Engineer: The target is the anti-sigma F factor antagonist from Clostridia: MKFIFDKQGDTLIVHMQGELDHHSSVSFRNALEGMINKTNAKKLLLDFKGVPFMDSSGVGVIIGRYKSISQRGGQVWVTNLSPQVKKVMEVSGLFNIIKVRK

The starting binder is an antibody Fv: VH: QVQLVQSGAEVKKPGASVKVSCKASGYTNDEYGINWVRQAPGQGLEWMGWIIPSYGSTNYAQKVQGRVTMTADTSTSTAYMDLRSLRSDDTAVYYCARNGDNPDGGGMAVWGQGTTVTVSS VL: DIVMTQTPLSLSVTPGQPASISCKSSQSVLTKLGNNRLYWYLQKPGQPPQLLIYKASNRASGVPDRFSGSGSGTDFTLKISRVEAEDVGIYYCMQGYSFSPTFGQGTKVEIK

This is the structural model for those sequences.
Amino acid sequence: MKFIFDKQGDTLIVHMQGELDHHSSVSFRNALEGMINKTNAKKLLLDFKGVPFMDSSGVGVIIGRYKSISQRGGQVWVTNLSPQVKKVMEVSGLFNIIKVRK
Amino acid sequence: QVQLVQSGAEVKKPGASVKVSCKASGYTNDEYGINWVRQAPGQGLEWMGWIIPSYGSTNYAQKVQGRVTMTADTSTSTAYMDLRSLRSDDTAVYYCARNGDNPDGGGMAVWGQGTTVTVSS
Amino acid sequence: DIVMTQTPLSLSVTPGQPASISCKSSQSVLTKLGNNRLYWYLQKPGQPPQLLIYKASNRASGVPDRFSGSGSGTDFTLKISRVEAEDVGIYYCMQGYSFSPTFGQGTKVEIK
Repeated sequence: MKFIFDKQGDTLIVHMQGELDHHSSVSFRNALEGMINKTNAKKLLLDFKGVPFMDSSGVGVIIGRYKSISQRGGQVWVTNLSPQVKKVMEVSGLFNIIKVRK
Repeated sequence: QVQLVQSGAEVKKPGASVKVSCKASGYTNDEYGINWVRQAPGQGLEWMGWIIPSYGSTNYAQKVQGRVTMTADTSTSTAYMDLRSLRSDDTAVYYCARNGDNPDGGGMAVWGQGTTVTVSS
Repeated sequence: DIVMTQTPLSLSVTPGQPASISCKSSQSVLTKLGNNRLYWYLQKPGQPPQLLIYKASNRASGVPDRFSGSGSGTDFTLKISRVEAEDVGIYYCMQGYSFSPTFGQGTKVEIK
């Protein structure tokens, strides 16, 4: 799993590449929390263009970032979802708390 | 170091319910999914569902949909599996299992010791 | 659900001889990035299952190198190059491709 941070205005954009599973979750979580704290970001956009697969560990990572941003009064969006990733998000109820952009 | 410790054996009558606990230690991240897997005597492994403790998000196997509820208490690091309307063919050893860290990604690398549930008239 | 089919369901092996177990899935478990979401477990008598092989061909920590996994897509094989007494138990394949994992029926390995 690789990721690149980009900031546009008040939005922290995260371009992810790889599979979002348990193996990648710990380091990604820590890097993302560090960047949110450094930039004081209140808007988080997770770009799944490079992420064709996600499991239940990935769900937990997304929920954790939602909670972190929400405590700051912010919001989380996702974009470029593959069919598999979209299905995992639907089944796990993630669309109740995060929004799809485009 | 990572451990899952389950509650003790249960004997139940048909129509009753059972609640099995799975206490986690050796890690602090409640974002890990907890799977429940059962094994009837002399039979193979059957996945029952998973829960994400930090949110309570669940996914249940079709065979037990409507009869199972999985919950978690993050303050005690404990996951629960409640199976209702018990039948004799629910007699099994019930396991909780967590996905492994690096490099075992996606596999169930950490297992509880199992909880024997016997359903008999 | 993705159905996992193991063959054979039982093996009786002379110590020191090889063993081979087949696992076939009803649909591909290969991701677009080339990862086979296929796992092998050993359940020794009286114990919970233990992970042997992850992502089709990678040995879990502490697993001896006499165990090897191979295959891709829908056809997978677990090989034990020289069966030892401690290898007795039931072997399961599992797919982790869908959000609902499923296991094969199991293959019981015994020593003659």

How does it sit?

Analyst: Every structure and binding outcome here is computed, not measured. H: and L: mark the binder's heavy and light chains, target residues have no prefix, and numbering is sequential along each chain.

The light chain meets an acidic patch: L:R37 forms salt bridges with E19 and D21, L:K55 pairs with D21, and L:T31 and L:N35 hydrogen-bond to E19. L:F99 lies against K87, V88 and V91. On the heavy chain, H:Y32 and H:N99 meet the target histidine H22, H:E31 pairs with R65, and CDR-H2 reaches S56, I63, K67 and V91.

Engineer: Does H:N99->P reduce binding to the target?

Analyst: No, it greatly increases predicted binding and becomes the baseline. Both residues rest against H22 from CDR-H3, but now H:Y32 hydrogen-bonds to R29 and touches S57, while H:E31 reaches G64. Proline restricts the backbone, which may help seat the neighbouring loop.

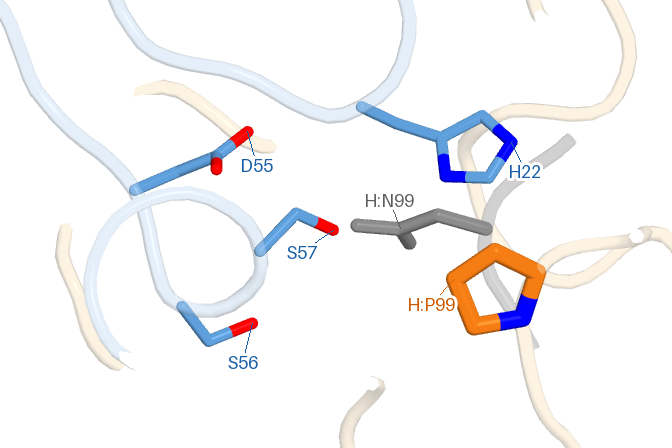
H:N99->P beside H22, D55, S56 and S57, with the old side chain gray, the new one orange and target residues blue. The close-ups each come from a single predicted structure, whose polar contacts are dashed; only those that persist from model to model count as bonds in the text.

Engineer: What does H:S54->I do to affinity?

Analyst: Nothing meaningful; predicted affinity holds steady. This CDR-H2 residue keeps its backbone hydrogen bond to K67 and adds packing against I63 and K67. H:Y32 loses its R29 and S57 contacts, perhaps cancelling the benefit. Serine stays.

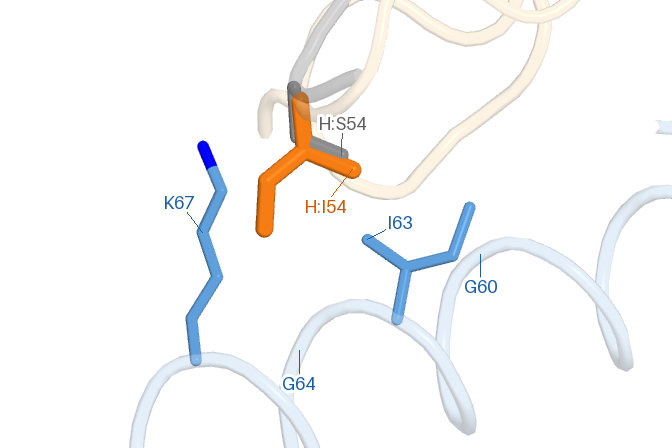
H:S54->I with G60, I63, G64 and K67.

Engineer: Where does H:D104->G land relative to the baseline?

Analyst: On par in the predictions, so aspartate stays. Either residue only grazes H23 from CDR-H3, suggesting that the side chain contributes little in this design. H:E31 also loses its G64 contact without evident cost.

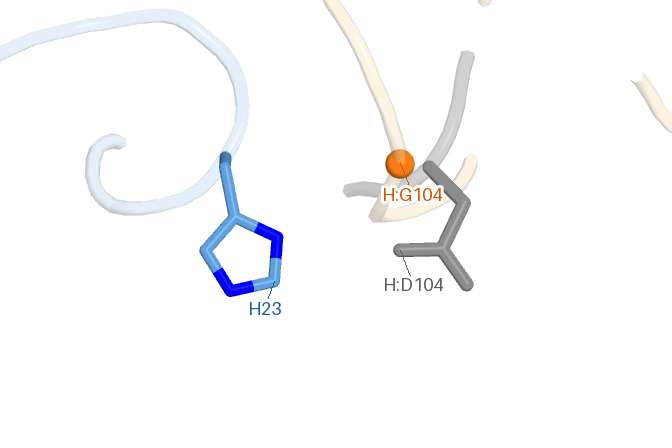
H:D104->G near H23.

Engineer: If H:G33->A/H:Y55->G were built, would it beat the baseline?

Analyst: Most likely, yes. Predicted binding improves, and both replacements carry forward. H:A33 in CDR-H1 brushes S56, where glycine has no steady contact. In CDR-H2, the tyrosine's packing against I63 and I97 gives way to faint contact with I63 and K67, and H:S54 trades its backbone hydrogen bond to K67 for a side-chain one. Removing the ring may let the loop settle, but neither replacement is tested alone.

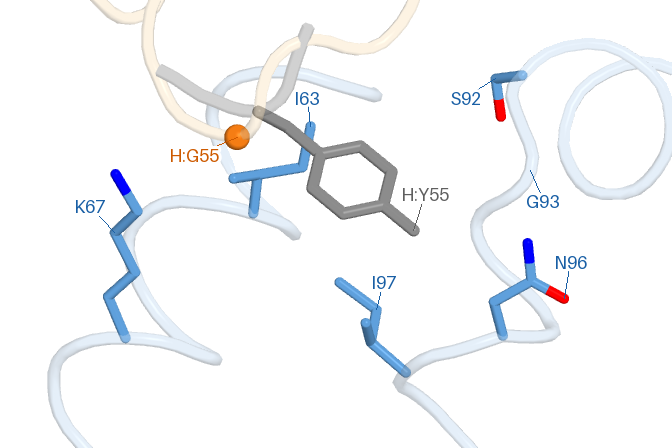
H:Y55->G with I63, K67, S92 and I97.

Engineer: Up, down, or flat: binding after H:D101->W?

Analyst: Flat, as modelled. Aspartate skims V26, while tryptophan finds no steady partner. A large hydrophobic ring presumably offers little at this CDR-H3 position without a surface to cover. The baseline stands.

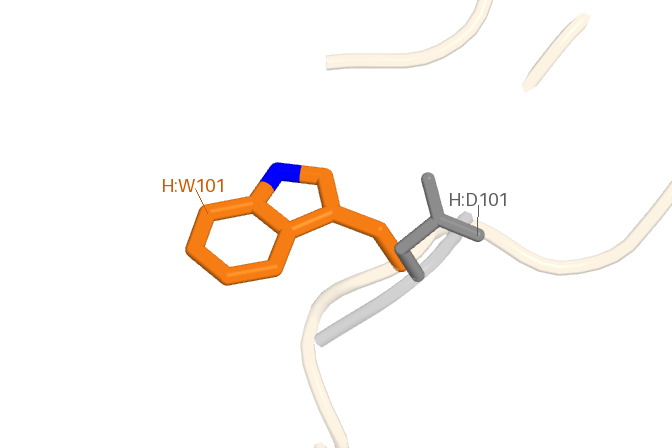
H:D101->W, with no target residue close enough to draw.

Engineer: Does H:Y32->L/L:F99->A reduce binding?

Analyst: No, predicted binding increases, and this pair joins the baseline. Leucine in CDR-H1 keeps the H22 contact but cannot make tyrosine's hydrogen bond to R29. In CDR-L3, phenylalanine by now touches S56, V59, V88, V91 and S92, whereas alanine retains only V88.

Elsewhere, H:W50 gains S92, and backbone hydrogen bonds form from H:P103 to H23 and from L:Y97 to Q84. H:P103 loses V26, and L:R37 loses a salt bridge to D55. Smaller side chains may allow a better overall fit, though the credit belongs to the pair.

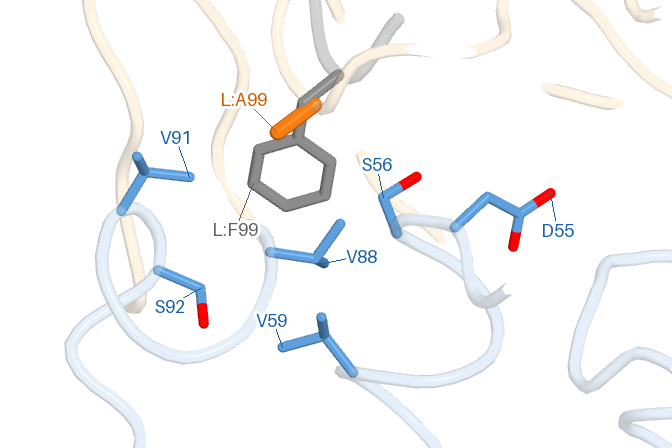
L:F99->A with S56, V59, V88, V91 and S92.

Engineer: What does L:K32->S do to affinity?

Analyst: Computed affinity holds steady, and lysine stays. It lies against P52 from CDR-L1, while the shorter serine hardly reaches it. With no salt bridge at stake, that contact appears dispensable.

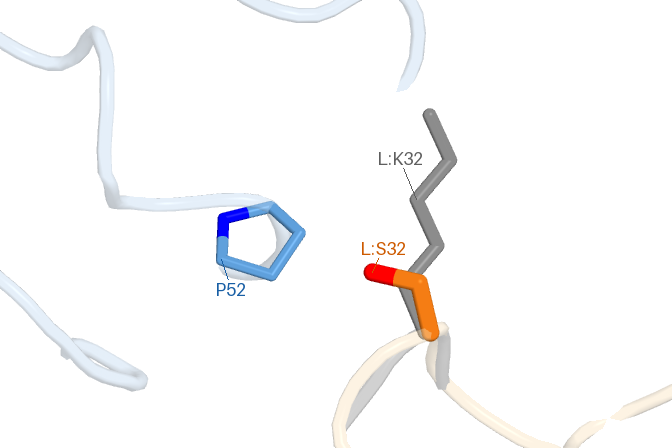
L:K32->S beside P52.

Engineer: Where does H:L32->M/H:T58->V land against the baseline?

Analyst: Level with it in predicted binding, so neither is kept. Methionine covers H22 as leucine does, and valine, like threonine, only brushes V91 and S92 from CDR-H2. In CDR-H3, H:P103 and H:G106 gain backbone hydrogen bonds to H22, while H:G100 loses one to H22 and H:P103 and H:D104 lose bonds to H23. It looks like an even exchange.

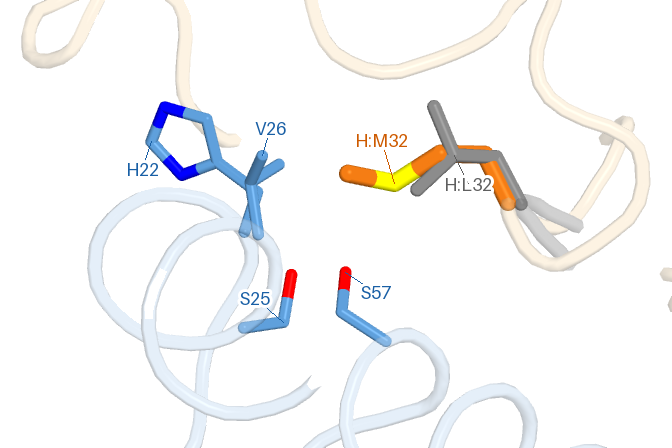
H:L32->M with H22, S25, V26 and S57.

Engineer: Assuming H:N102->Y were built, would it bind better than the baseline?

Analyst: Probably not; they are predicted to be even, and asparagine stays. Its backbone hydrogen bond from CDR-H3 to H22 gives way to a glancing contact. Bonds from H:P103 and H:D104 to H23 also go, as does the L:K55 salt bridge to D21. The contacts don't explain why the outcome holds.

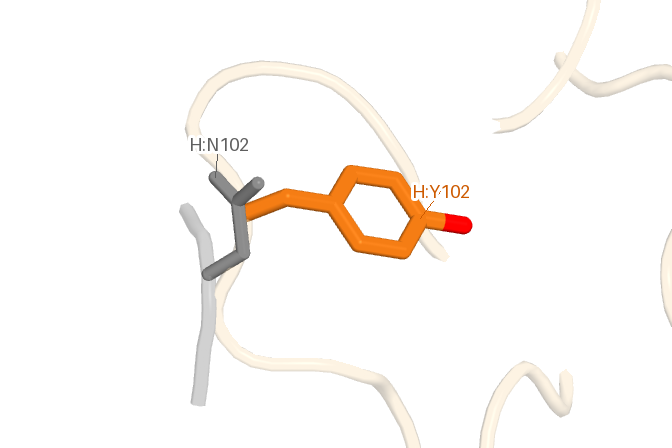
H:N102->Y, with no target residue near enough to show.

Engineer: Up, down, or flat after H:S54->I/L:K32->S?

Analyst: Predicted binding is flat, leaving the baseline unchanged. Isoleucine exchanges the K67 hydrogen bond for packing against I63 and K67, and the light-chain serine largely lets go of P52. H:I52 shifts from I63 to S56, and L:A99 picks up V91. Contact seems to be redistributed without net benefit.

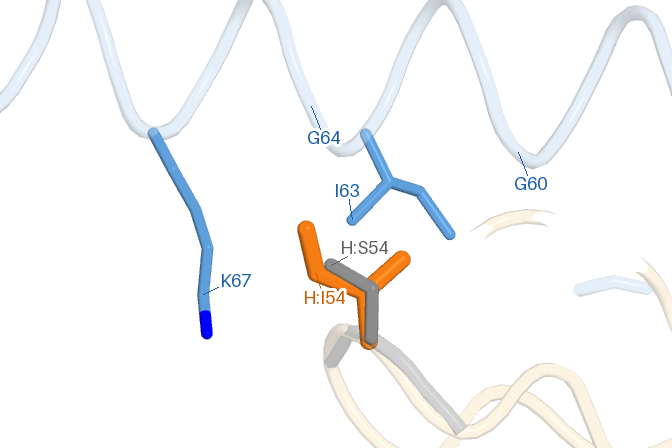
H:S54->I beside G60, I63, G64 and K67.

Engineer: Does H:E31->I/H:W50->Q reduce binding?

Analyst: Yes, predicted binding falls, and the pair is dropped. Isoleucine in CDR-H1 touches S25, V26, G60 and V61 but forfeits glutamate's salt bridges to R29 and R65. Glutamine in CDR-H2 hydrogen-bonds to S56, replacing tryptophan's packing against S56 and S92.

H:D30 takes up R29 and L:A99 gains V91, while H:I52 trades G60 and I63 for S56 and H:S54 loses its K67 bond. Lost charge pairing, lost aromatic surface or both could be responsible.

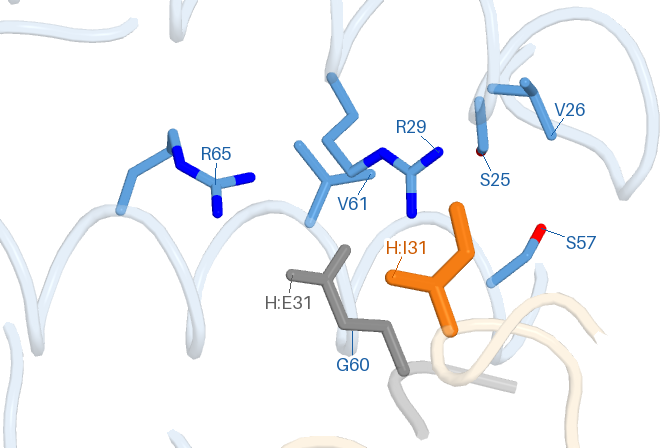
H:E31->I with S25, V26, R29, G60, V61 and R65.

Engineer: What does H:S54->I alone do to the current baseline's affinity?

Analyst: Nothing meaningful in the prediction, so serine remains. Packing against I63 and K67 again replaces the K67 hydrogen bond, and L:A99 gains V91. H:I52 loses I63, so one isoleucine may simply take over from the other.

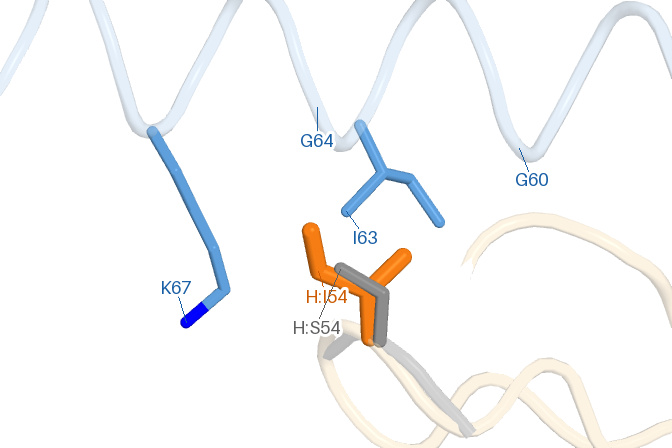
H:S54->I near G60, I63, G64 and K67.

Engineer: Where does H:S54->D/H:N102->L land?

Analyst: On par with the baseline, as computed, and neither carries forward. Aspartate turns the K67 hydrogen bond into a salt bridge, while leucine preserves the backbone bond to H22. However, H:L32 moves from H22 to S57, H:I52 loses I63, and H:G100 loses its H22 bond. Those losses, or the cost of stripping water from the charges, may offset the new bridge.

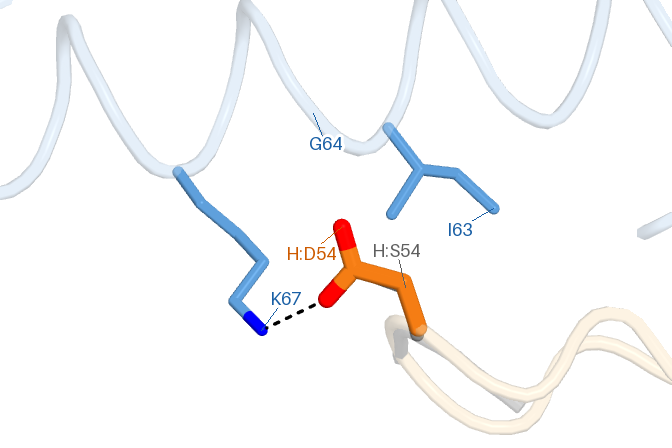
H:S54->D with I63, G64 and K67.

Engineer: If built, would L:R37->H beat the baseline?

Analyst: Probably not; their expected binding is even, so arginine stays. Histidine in CDR-L1 keeps the F53 contact but offers a hydrogen bond to E19 in place of salt bridges to E19 and D21. L:L33 loses E19, and H:P103 loses its bond to the H23 backbone. Other polar residues around the acidic patch may suffice.

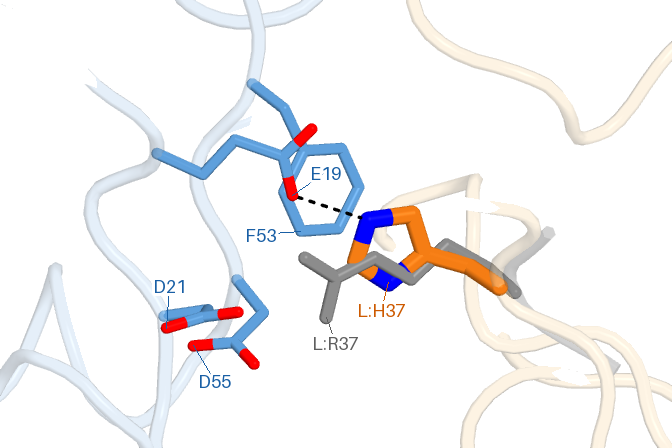
L:R37->H with E19, D21, F53 and D55.

Engineer: Up, down, or flat: binding after H:E31->P/L:K32->T?

Analyst: Down in the prediction, so neither is kept. Proline retains G60 but loses the R29 and R65 salt bridges, and threonine only skims P52. H:I52 gains S56, but hydrogen bonds from H:S54 to K67 and from H:P103 and H:D104 to H23 disappear. Since shortening L:K32 to serine is tolerated, the glutamate replacement is the likelier cause, although this trial doesn't isolate it.

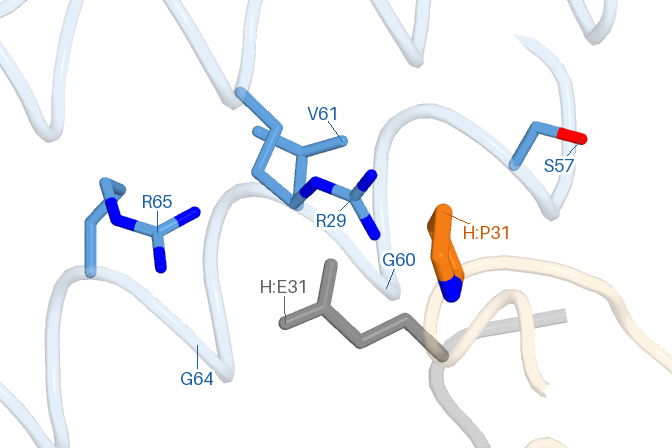
H:E31->P with R29, G60 and R65.

Engineer: Which design is best overall?

Analyst: The one carrying H:Y32->L/H:G33->A/H:Y55->G/H:N99->P/L:F99->A. Its predicted binding is far better than the start's, with a confidently modelled interface: VH: QVQLVQSGAEVKKPGASVKVSCKASGYTNDELAINWVRQAPGQGLEWMGWIIPSGGSTNYAQKVQGRVTMTADTSTSTAYMDLRSLRSDDTAVYYCARPGDNPDGGGMAVWGQGTTVTVSS VL: DIVMTQTPLSLSVTPGQPASISCKSSQSVLTKLGNNRLYWYLQKPGQPPQLLIYKASNRASGVPDRFSGSGSGTDFTLKISRVEAEDVGIYYCMQGYSASPTFGQGTKVEIK

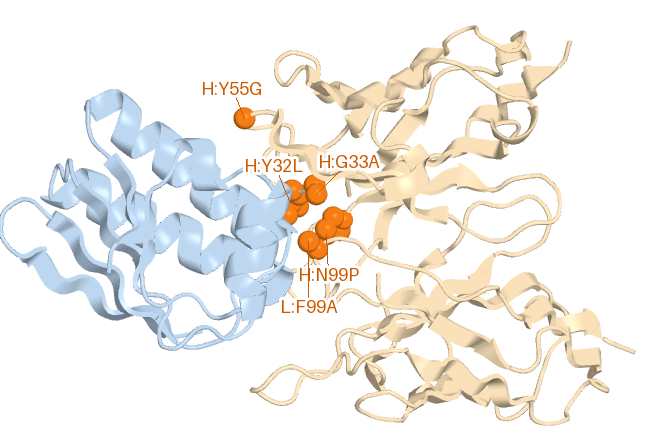
The final complex, with the target pale blue, the binder pale orange and side chains that differ from the start as orange spheres.

Engineer: What does this target want from a binder?

Analyst: The predictions most clearly favor proline at H:99, against H22, with the CDR-H3 backbone hydrogen-bonding to H22 and H23. They also favor smaller residues in place of certain aromatics, with evidence only in pairs: H:G55 alongside H:A33, and H:L32 with L:A99.

The preferred interface has acidic H:E31 facing R29 and R65, hydrophobic H:W50 and H:I52 against S56, S92 and the helix around G60, and polar or basic light-chain residues around E19 and D21, where histidine can stand in for L:R37.

The replacements tried at H:54, H:101, H:102, H:104 and L:32 bring no predicted gain, so added contact or bulk alone is a poor guide. The main thing to avoid appears to be giving up H:E31, and possibly H:W50: both variants predicted to bind worse lack that glutamate, though each carries a second replacement.